# Minibinder design against Marivita glutathione S-transferase

Target, glutathione S-transferase from Marivita: MLTLITFPEGLDEPCLSPFCLKSMIQLEMSGQDWTPEYTGNPAAGPLNRLPALRTPEGVIPESAFIQAYLEGKGADFYPGMSARRRAQGQALIRMIEEHLRLGLAHDRWLVDANWTHLGPVIFAEVPALMRPAVATLARRQVRAGLLSQGCARMTEDQRMECFLPDLDCLTDHLWETRYLLGDHPTAPDTIAVPVLSMIAGLPEETALRRAVRENPTLMAYIERGRAALYPEPSCYAVAA

Starting binder: HRERILRDIREYLLELAAKSPNPGNEAAVLDFLEDIEDLDDPEEIIFLAQAFLYLYGAGDPEFRREAEEFIDYLRAQ

All structures and binding outcomes here are computational predictions, and none came from an assay.

## Helix 3 and its surroundings

Once L39V+F47M was made, the predicted interaction with the target was strengthened. In binder helix 3, Met47 kept the phenylalanine's contacts with target Ala133 and Thr136 but gave up Pro132. In the preceding loop, the shorter Val39 drew back from target Arg140, which gained a salt bridge to binder Asp38. Either the flexible methionine or the new charge pair may have helped, and both mutations entered the template, the best design so far.

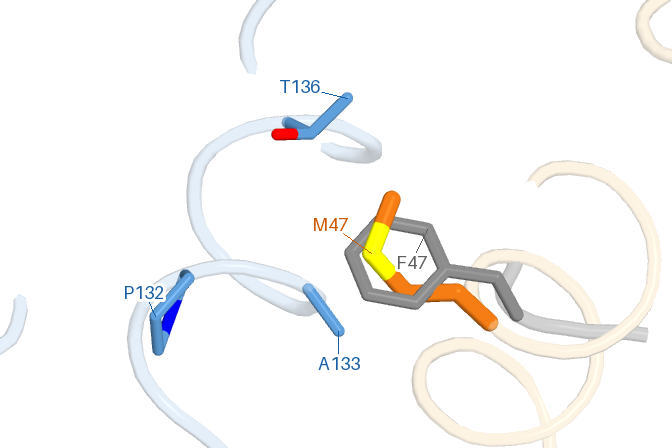
F47M beside target Pro132, Ala133 and Thr136, with the old side chain in gray, the new one in orange and target residues in blue. These views use one predicted model apiece and draw its polar contacts as dashes; the description keeps to bonds found in a majority of the models.

The D35W+L48Y+A58N design was predicted to bind about as well as the template, which was kept. Binder Trp35 traded the aspartate's salt bridge and hydrogen bond with target Arg140 for packing against Leu137 and Arg140. Binder Tyr48 reached target Ala133 in place of Arg140, while binder Asn58 only grazed the surface. The pose shifted and binder Asp31 replaced Asp38 as a partner for the arginine, so gains and losses may have cancelled.

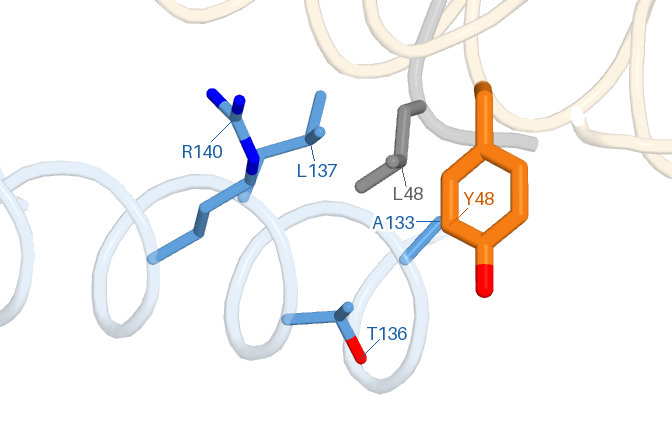
L48Y with target Ala133, Thr136, Leu137 and Arg140.

Owing to L48G+A51W, the modelled complex weakened greatly. Binder Leu48 had covered target Thr136, Leu137 and Arg140, and binder Ala51 had sat against target Ala133, Val134 and Leu137. Glycine left almost no contact, and the binder adopted a different pose, with its tryptophan against a patch including target Asn41, Phe123 and Val126. Removing one side chain and enlarging another probably spoiled the fit between the helices.

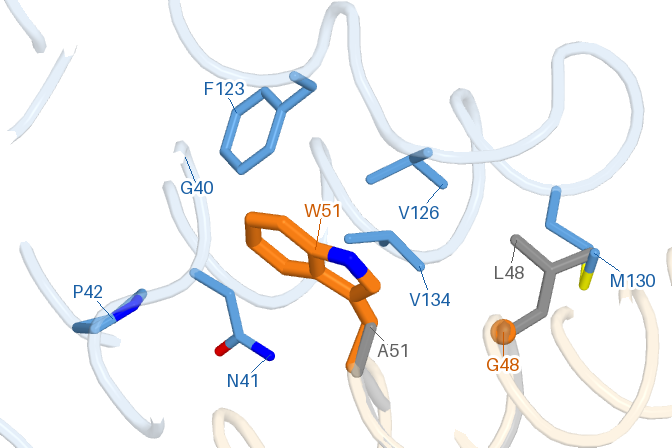
L48G+A51W, with the old binder laid onto the new pose, near target residues including Asn41, Phe123, Val126, Met130 and Val134.

The complex between the target and the A51I design was predicted to be far less tight than the template's. No reliable placement emerged, so the isoleucine's contacts could not be read. Because this mutation stood alone and kept the site hydrophobic, size or shape was the likely problem: the space against target Ala133, Val134 and Leu137 seemed to admit a methyl group but not a branched side chain.

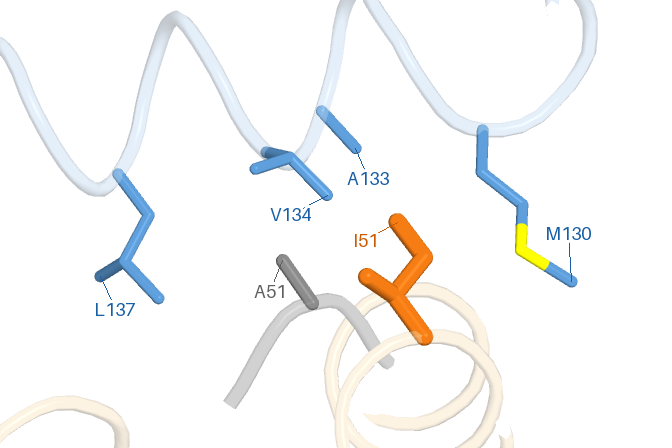
A51I with target Met130, Ala133, Val134 and Leu137.

## Helices 2 and 3 along the target helix

The sequence containing D35I bound the target more tightly in the prediction and became the template. In binder helix 2, Asp35 had made a salt bridge and a backbone hydrogen bond with target Arg140. Isoleucine instead lay against target Arg140 and Gln141, and binder Glu44 took over from Asp38 in pairing with the arginine. Arginine has a hydrocarbon stem as well as a charged tip, and this arrangement plausibly gave each a suitable partner.

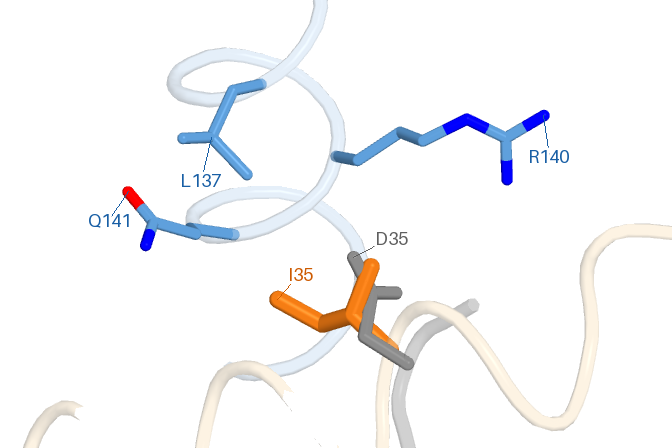
D35I with target Leu137, Arg140 and Gln141.

With the new template as the baseline, N25Y+A51E sharply lowered predicted affinity. Binder Asn25 had hydrogen-bonded to target Asn48, but this design could not be placed dependably enough to show new contacts. Forcing a larger, charged group into the nonpolar site of binder Ala51 was a likely cost, although the tyrosine may have contributed.

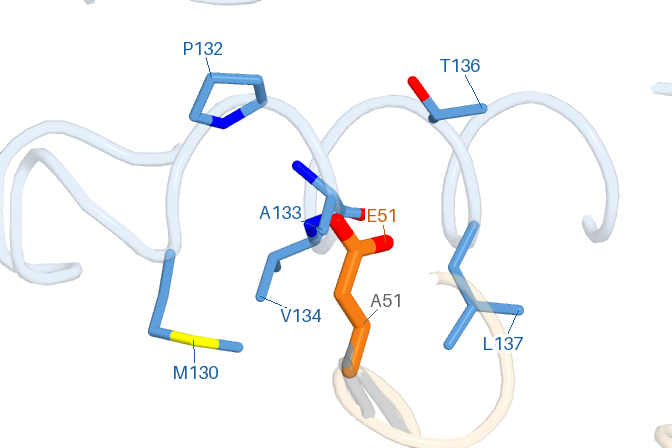
A51E, laid onto the earlier design's pose, near target residues including Met130, Ala133, Val134 and Leu137.

Once L48M+A51W was made, the computed interaction was severely undermined. The template's contacts from binder Leu48 and Ala51 around target Leu137 gave way to an uncertain pose. Methionine is a much milder replacement for leucine than glycine, so suspicion fell on the bulky tryptophan common to both designs, in line with A51I.

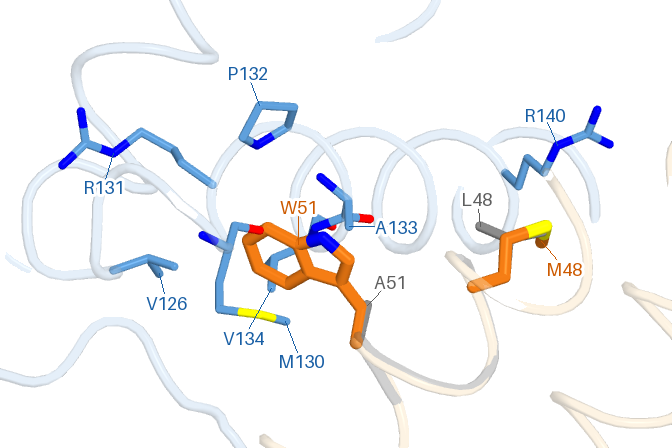
L48M+A51W, laid onto the earlier design's pose, near target residues including Met130, Ala133, Val134 and Arg140.

As for the F32V+L55F+A58M design, it was predicted to bind far worse. Binder Val32 still met target Leu137, and binder Met58 settled against target Asn41. Binder Phe55 touched target Asn41 and Val134 but lacked the leucine's backbone hydrogen bond to Asn41, while binder Leu48 lost target Arg140. The rigid ring may have unseated the end of helix 3, though its effect was not isolated.

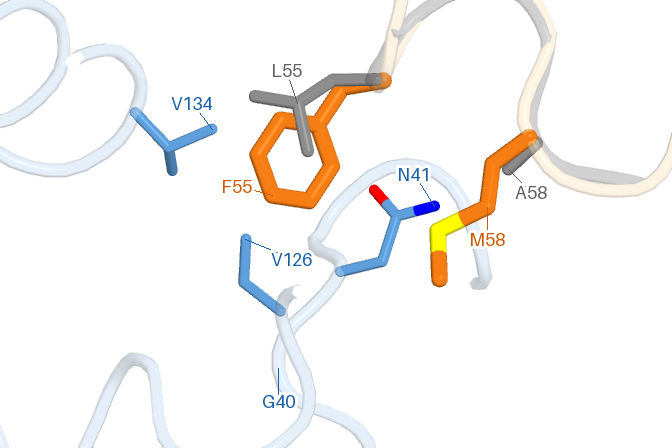
L55F+A58M with target Gly40, Asn41, Val126 and Val134.

Owing to E44L+L55F, the predicted complex weakened drastically, and no trustworthy pose was found. Leucine could not reproduce the salt bridge from binder Glu44 to target Arg140, and phenylalanine again replaced the leucine beside target Asn41 and Val134. Either could have been responsible, but both designs carrying L55F had fared badly.

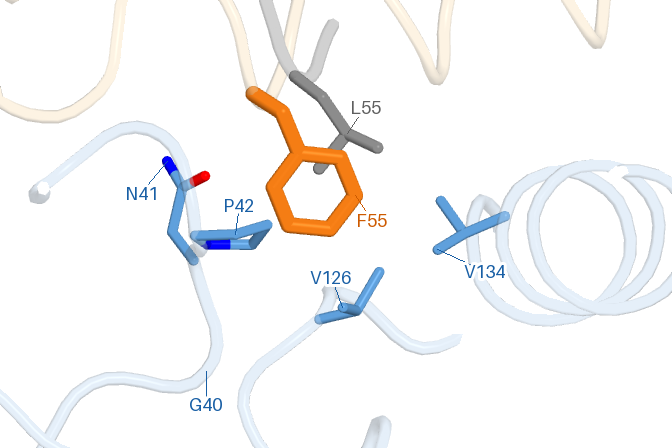
L55F with target Gly40, Asn41, Pro42, Val126 and Val134.

## Around target Asn48 and Arg140

The complex with the N25G+I35S design was modelled as less tight than the template's. Binder Gly25 lost the hydrogen bond to target Asn48. Binder Ser35 made a backbone hydrogen bond with target Arg140 but gave up the isoleucine's packing on Arg140 and Gln141, and the salt bridge reverted from binder Glu44 to Asp38. Lost nonpolar contact could explain the decline, as could glycine's tendency to loosen a helix.

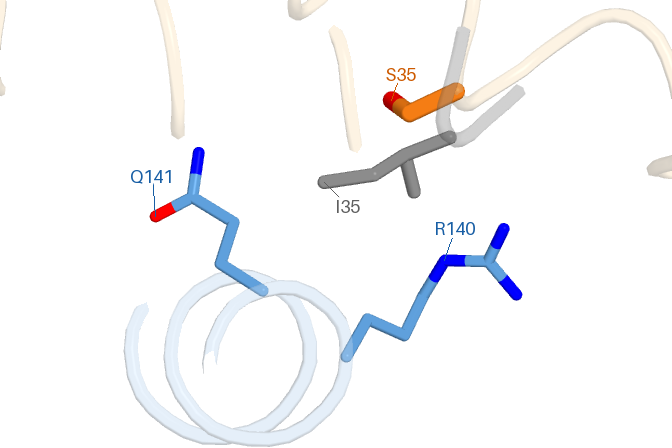
I35S with target Arg140 and Gln141.

The sequence containing A28E+E44K was expected to bind much more loosely. Binder Ala28 had brushed target Asn48, and the glutamate only skimmed target Leu47 and Gln141. Binder Lys44 lost the salt bridge to target Arg140, and as the pose shifted, binder Gly24 lost its backbone hydrogen bond to target Asn48. Replacing the arginine's acidic partner with a like charge was a plausible cause.

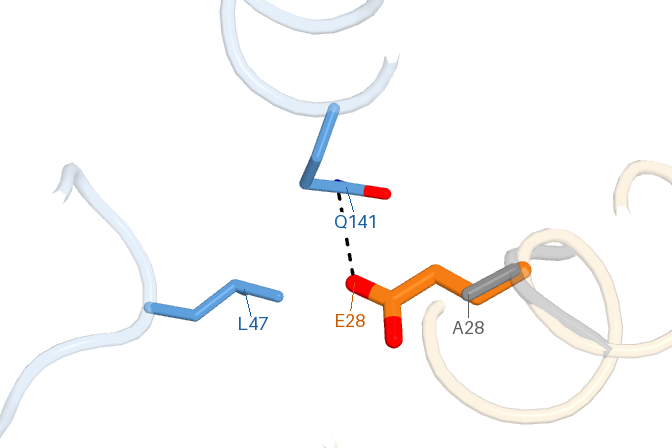
A28E with target Leu47 and Gln141, the old binder laid onto the new pose.

Relative to the template, G24A+A28R+Q50M raised predicted affinity, and all three mutations were carried forward. Binder Ala24 exchanged the glycine's hydrogen bond for light contact with target Pro46 and Asn48, while the long binder Arg28 lay against that asparagine. Binder Met50 kept the glutamine's contact with target Met130, and binder Tyr54 gained target Val134. A steadier helix 2, a longer reach and a more hydrophobic partner for the target methionine could each have helped.

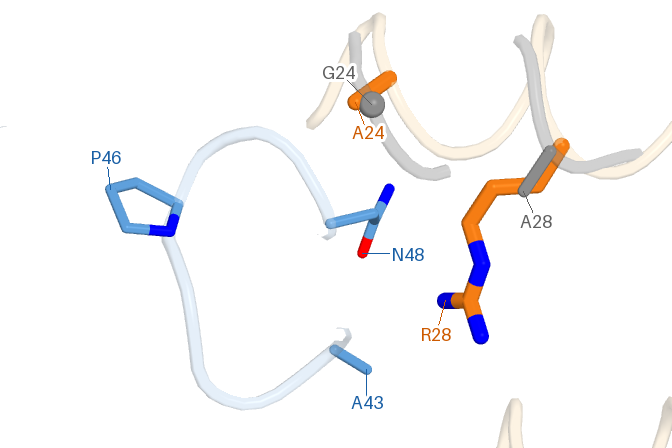
G24A+A28R with target Ala43, Pro46 and Asn48.

Once N25E+I35T+F52E was made, the modelled interaction was badly undermined. Binder Thr35 still lay against target Arg140 and Gln141 and added a backbone hydrogen bond, but the salt bridge moved from binder Glu44 to Asp38, and binder Arg28 lost target Asn48. Both new glutamates made only faint contact, like the residues they replaced. Putting a charge at binder position 52, next to target Leu137, may also have disturbed hydrophobic packing.

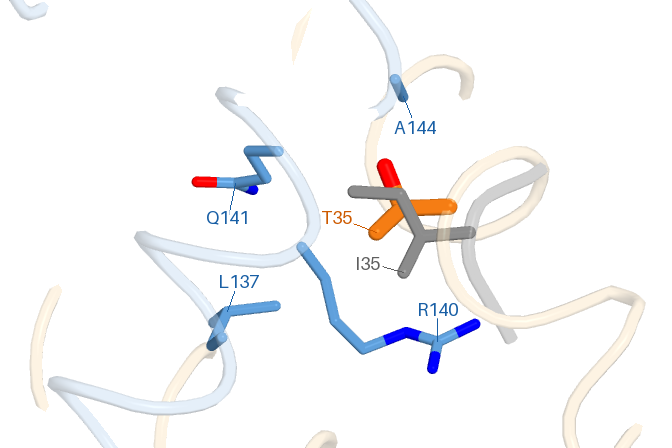
I35T with target Leu137, Arg140, Gln141 and Ala144.

For the V39I+E44K design, the prediction was much worse binding. Neither new side chain held a contact with the target, so the salt bridge to target Arg140 disappeared, and binder Met47, Leu48 and Ala51 each lost some of their packing. Binder Val39 had been only a marginal contact, which made the charge reversal, shared with A28E+E44K, the likelier cause.

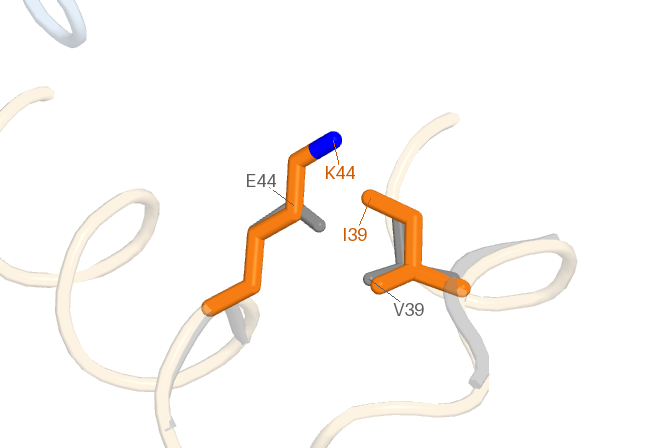
V39I+E44K, with the old binder laid onto the new pose and no target residue near enough to draw.

## Aromatic side chains and the edges of the site

Owing to M47H+Y54V, the computed complex weakened greatly. Binder Tyr54 had spanned target Pro127, Met130 and Val134, whereas valine merely grazed Asn41 and Met130. The more polar binder His47 replaced the methionine's packing against target Ala133 and Thr136 with glancing contacts. Binder Leu48 and Ala51 also lost contacts, and gains at binder Asn25 and Phe52 apparently did not compensate.

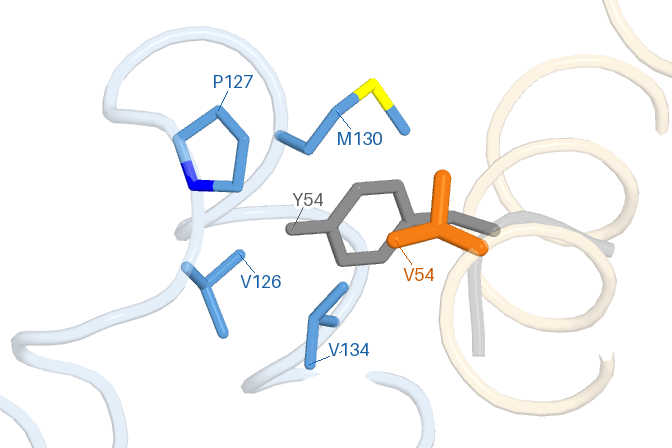
Y54V with target Val126, Pro127, Met130 and Val134.

The complex between the target and the F52Y design was predicted to hold far less tightly than the template's. Both rings made only slight contact with target Leu137, so the contacts did not explain the result. One possibility was that the added hydroxyl fell in nonpolar surroundings without a hydrogen-bond partner.

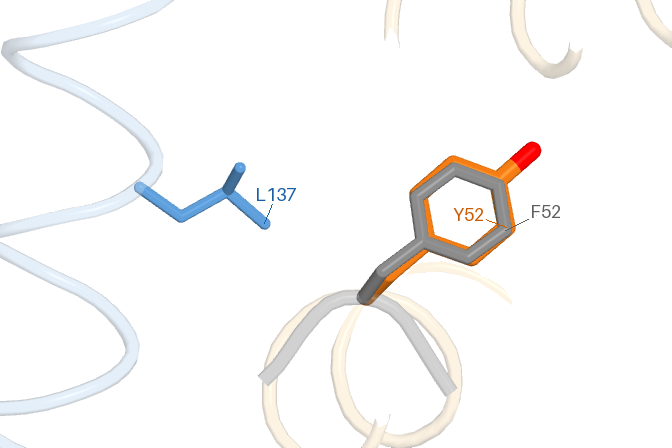
F52Y with target Leu137.

The sequence containing A24Y+R64Q bound with roughly unchanged tightness in the prediction, and the template was retained. Binder Tyr24 rested against target Leu47, where alanine had brushed Pro46 and Asn48, while binder Tyr54 lost target Val134. Position 64, in binder helix 4, had no lasting target contact in either form. The start of helix 2 seemed to have room for a large ring without clearly benefiting from it.

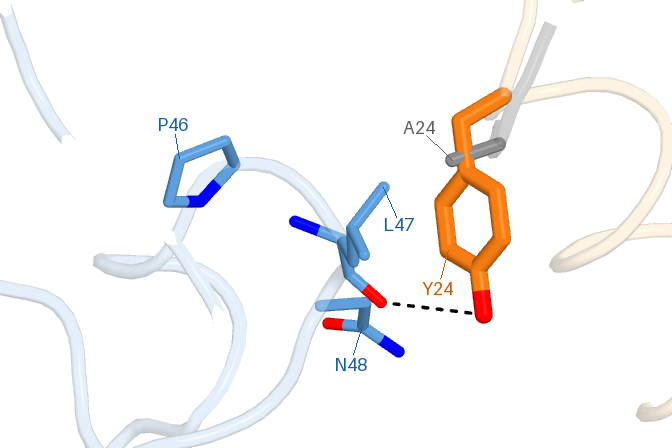
A24Y with target Pro46, Leu47 and Asn48.

With the template as the baseline, Y54V steeply lowered predicted affinity. Valine kept target Met130 but no longer reached Pro127 or Val134. Binder Met47 also lost target Thr136, and binder Leu48 lost target Arg140. This mutation was therefore costly even without M47H, suggesting that the broad tyrosine ring both covered its own patch and helped seat the rest of helix 3.

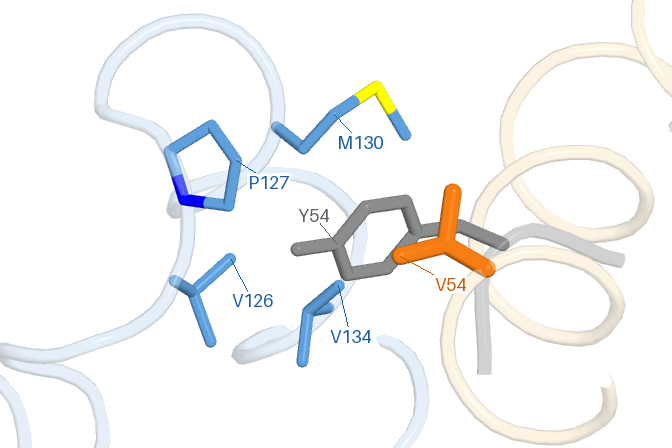
Y54V beside target Val126, Pro127, Met130 and Val134.

## The whole interface

The best design overall carried G24A+A28R+D35I+L39V+F47M+Q50M. It was predicted to bind far better than the starting binder, and its interface was modelled with confidence.

Final binder: HRERILRDIREYLLELAAKSPNPANEARVLDFLEIIEDVDDPEEIIMLAMAFLYLYGAGDPEFRREAEEFIDYLRAQ

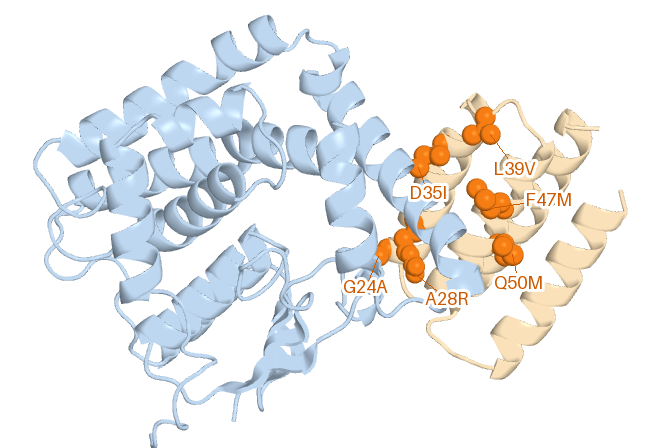
The final complex, with the target in pale blue, the binder in pale orange and side chains that differ from the start as orange spheres.

The predictions favored a hydrophobic helix 3 face laid along the target from Met130 to Leu137. At its centre, binder position 51 needed to stay small, since every design with a larger residue than alanine fared far worse. Around it, binder Met47, Leu48, Met50 and Phe32 supplied nonpolar packing. Binder Tyr54 provided a broad ring reaching target Pro127, and binder Leu55 combined packing with a backbone hydrogen bond to target Asn41.

At target Arg140, the predictions favored a nonpolar side chain, binder Ile35, together with an acidic partner, binder Glu44. Near target Asn48, the best design used the long binder Arg28, although it arrived with other mutations, and binder position 24 appeared tolerant.

The clearest changes to avoid, each tested alone, were A51I, Y54V and F52Y, the last showing that a residue with little target contact can still matter. Predicted binding also fell whenever binder Glu44 lost its negative charge, Leu55 became phenylalanine or Ile35 became a small polar residue, but those changes were seen only in combinations.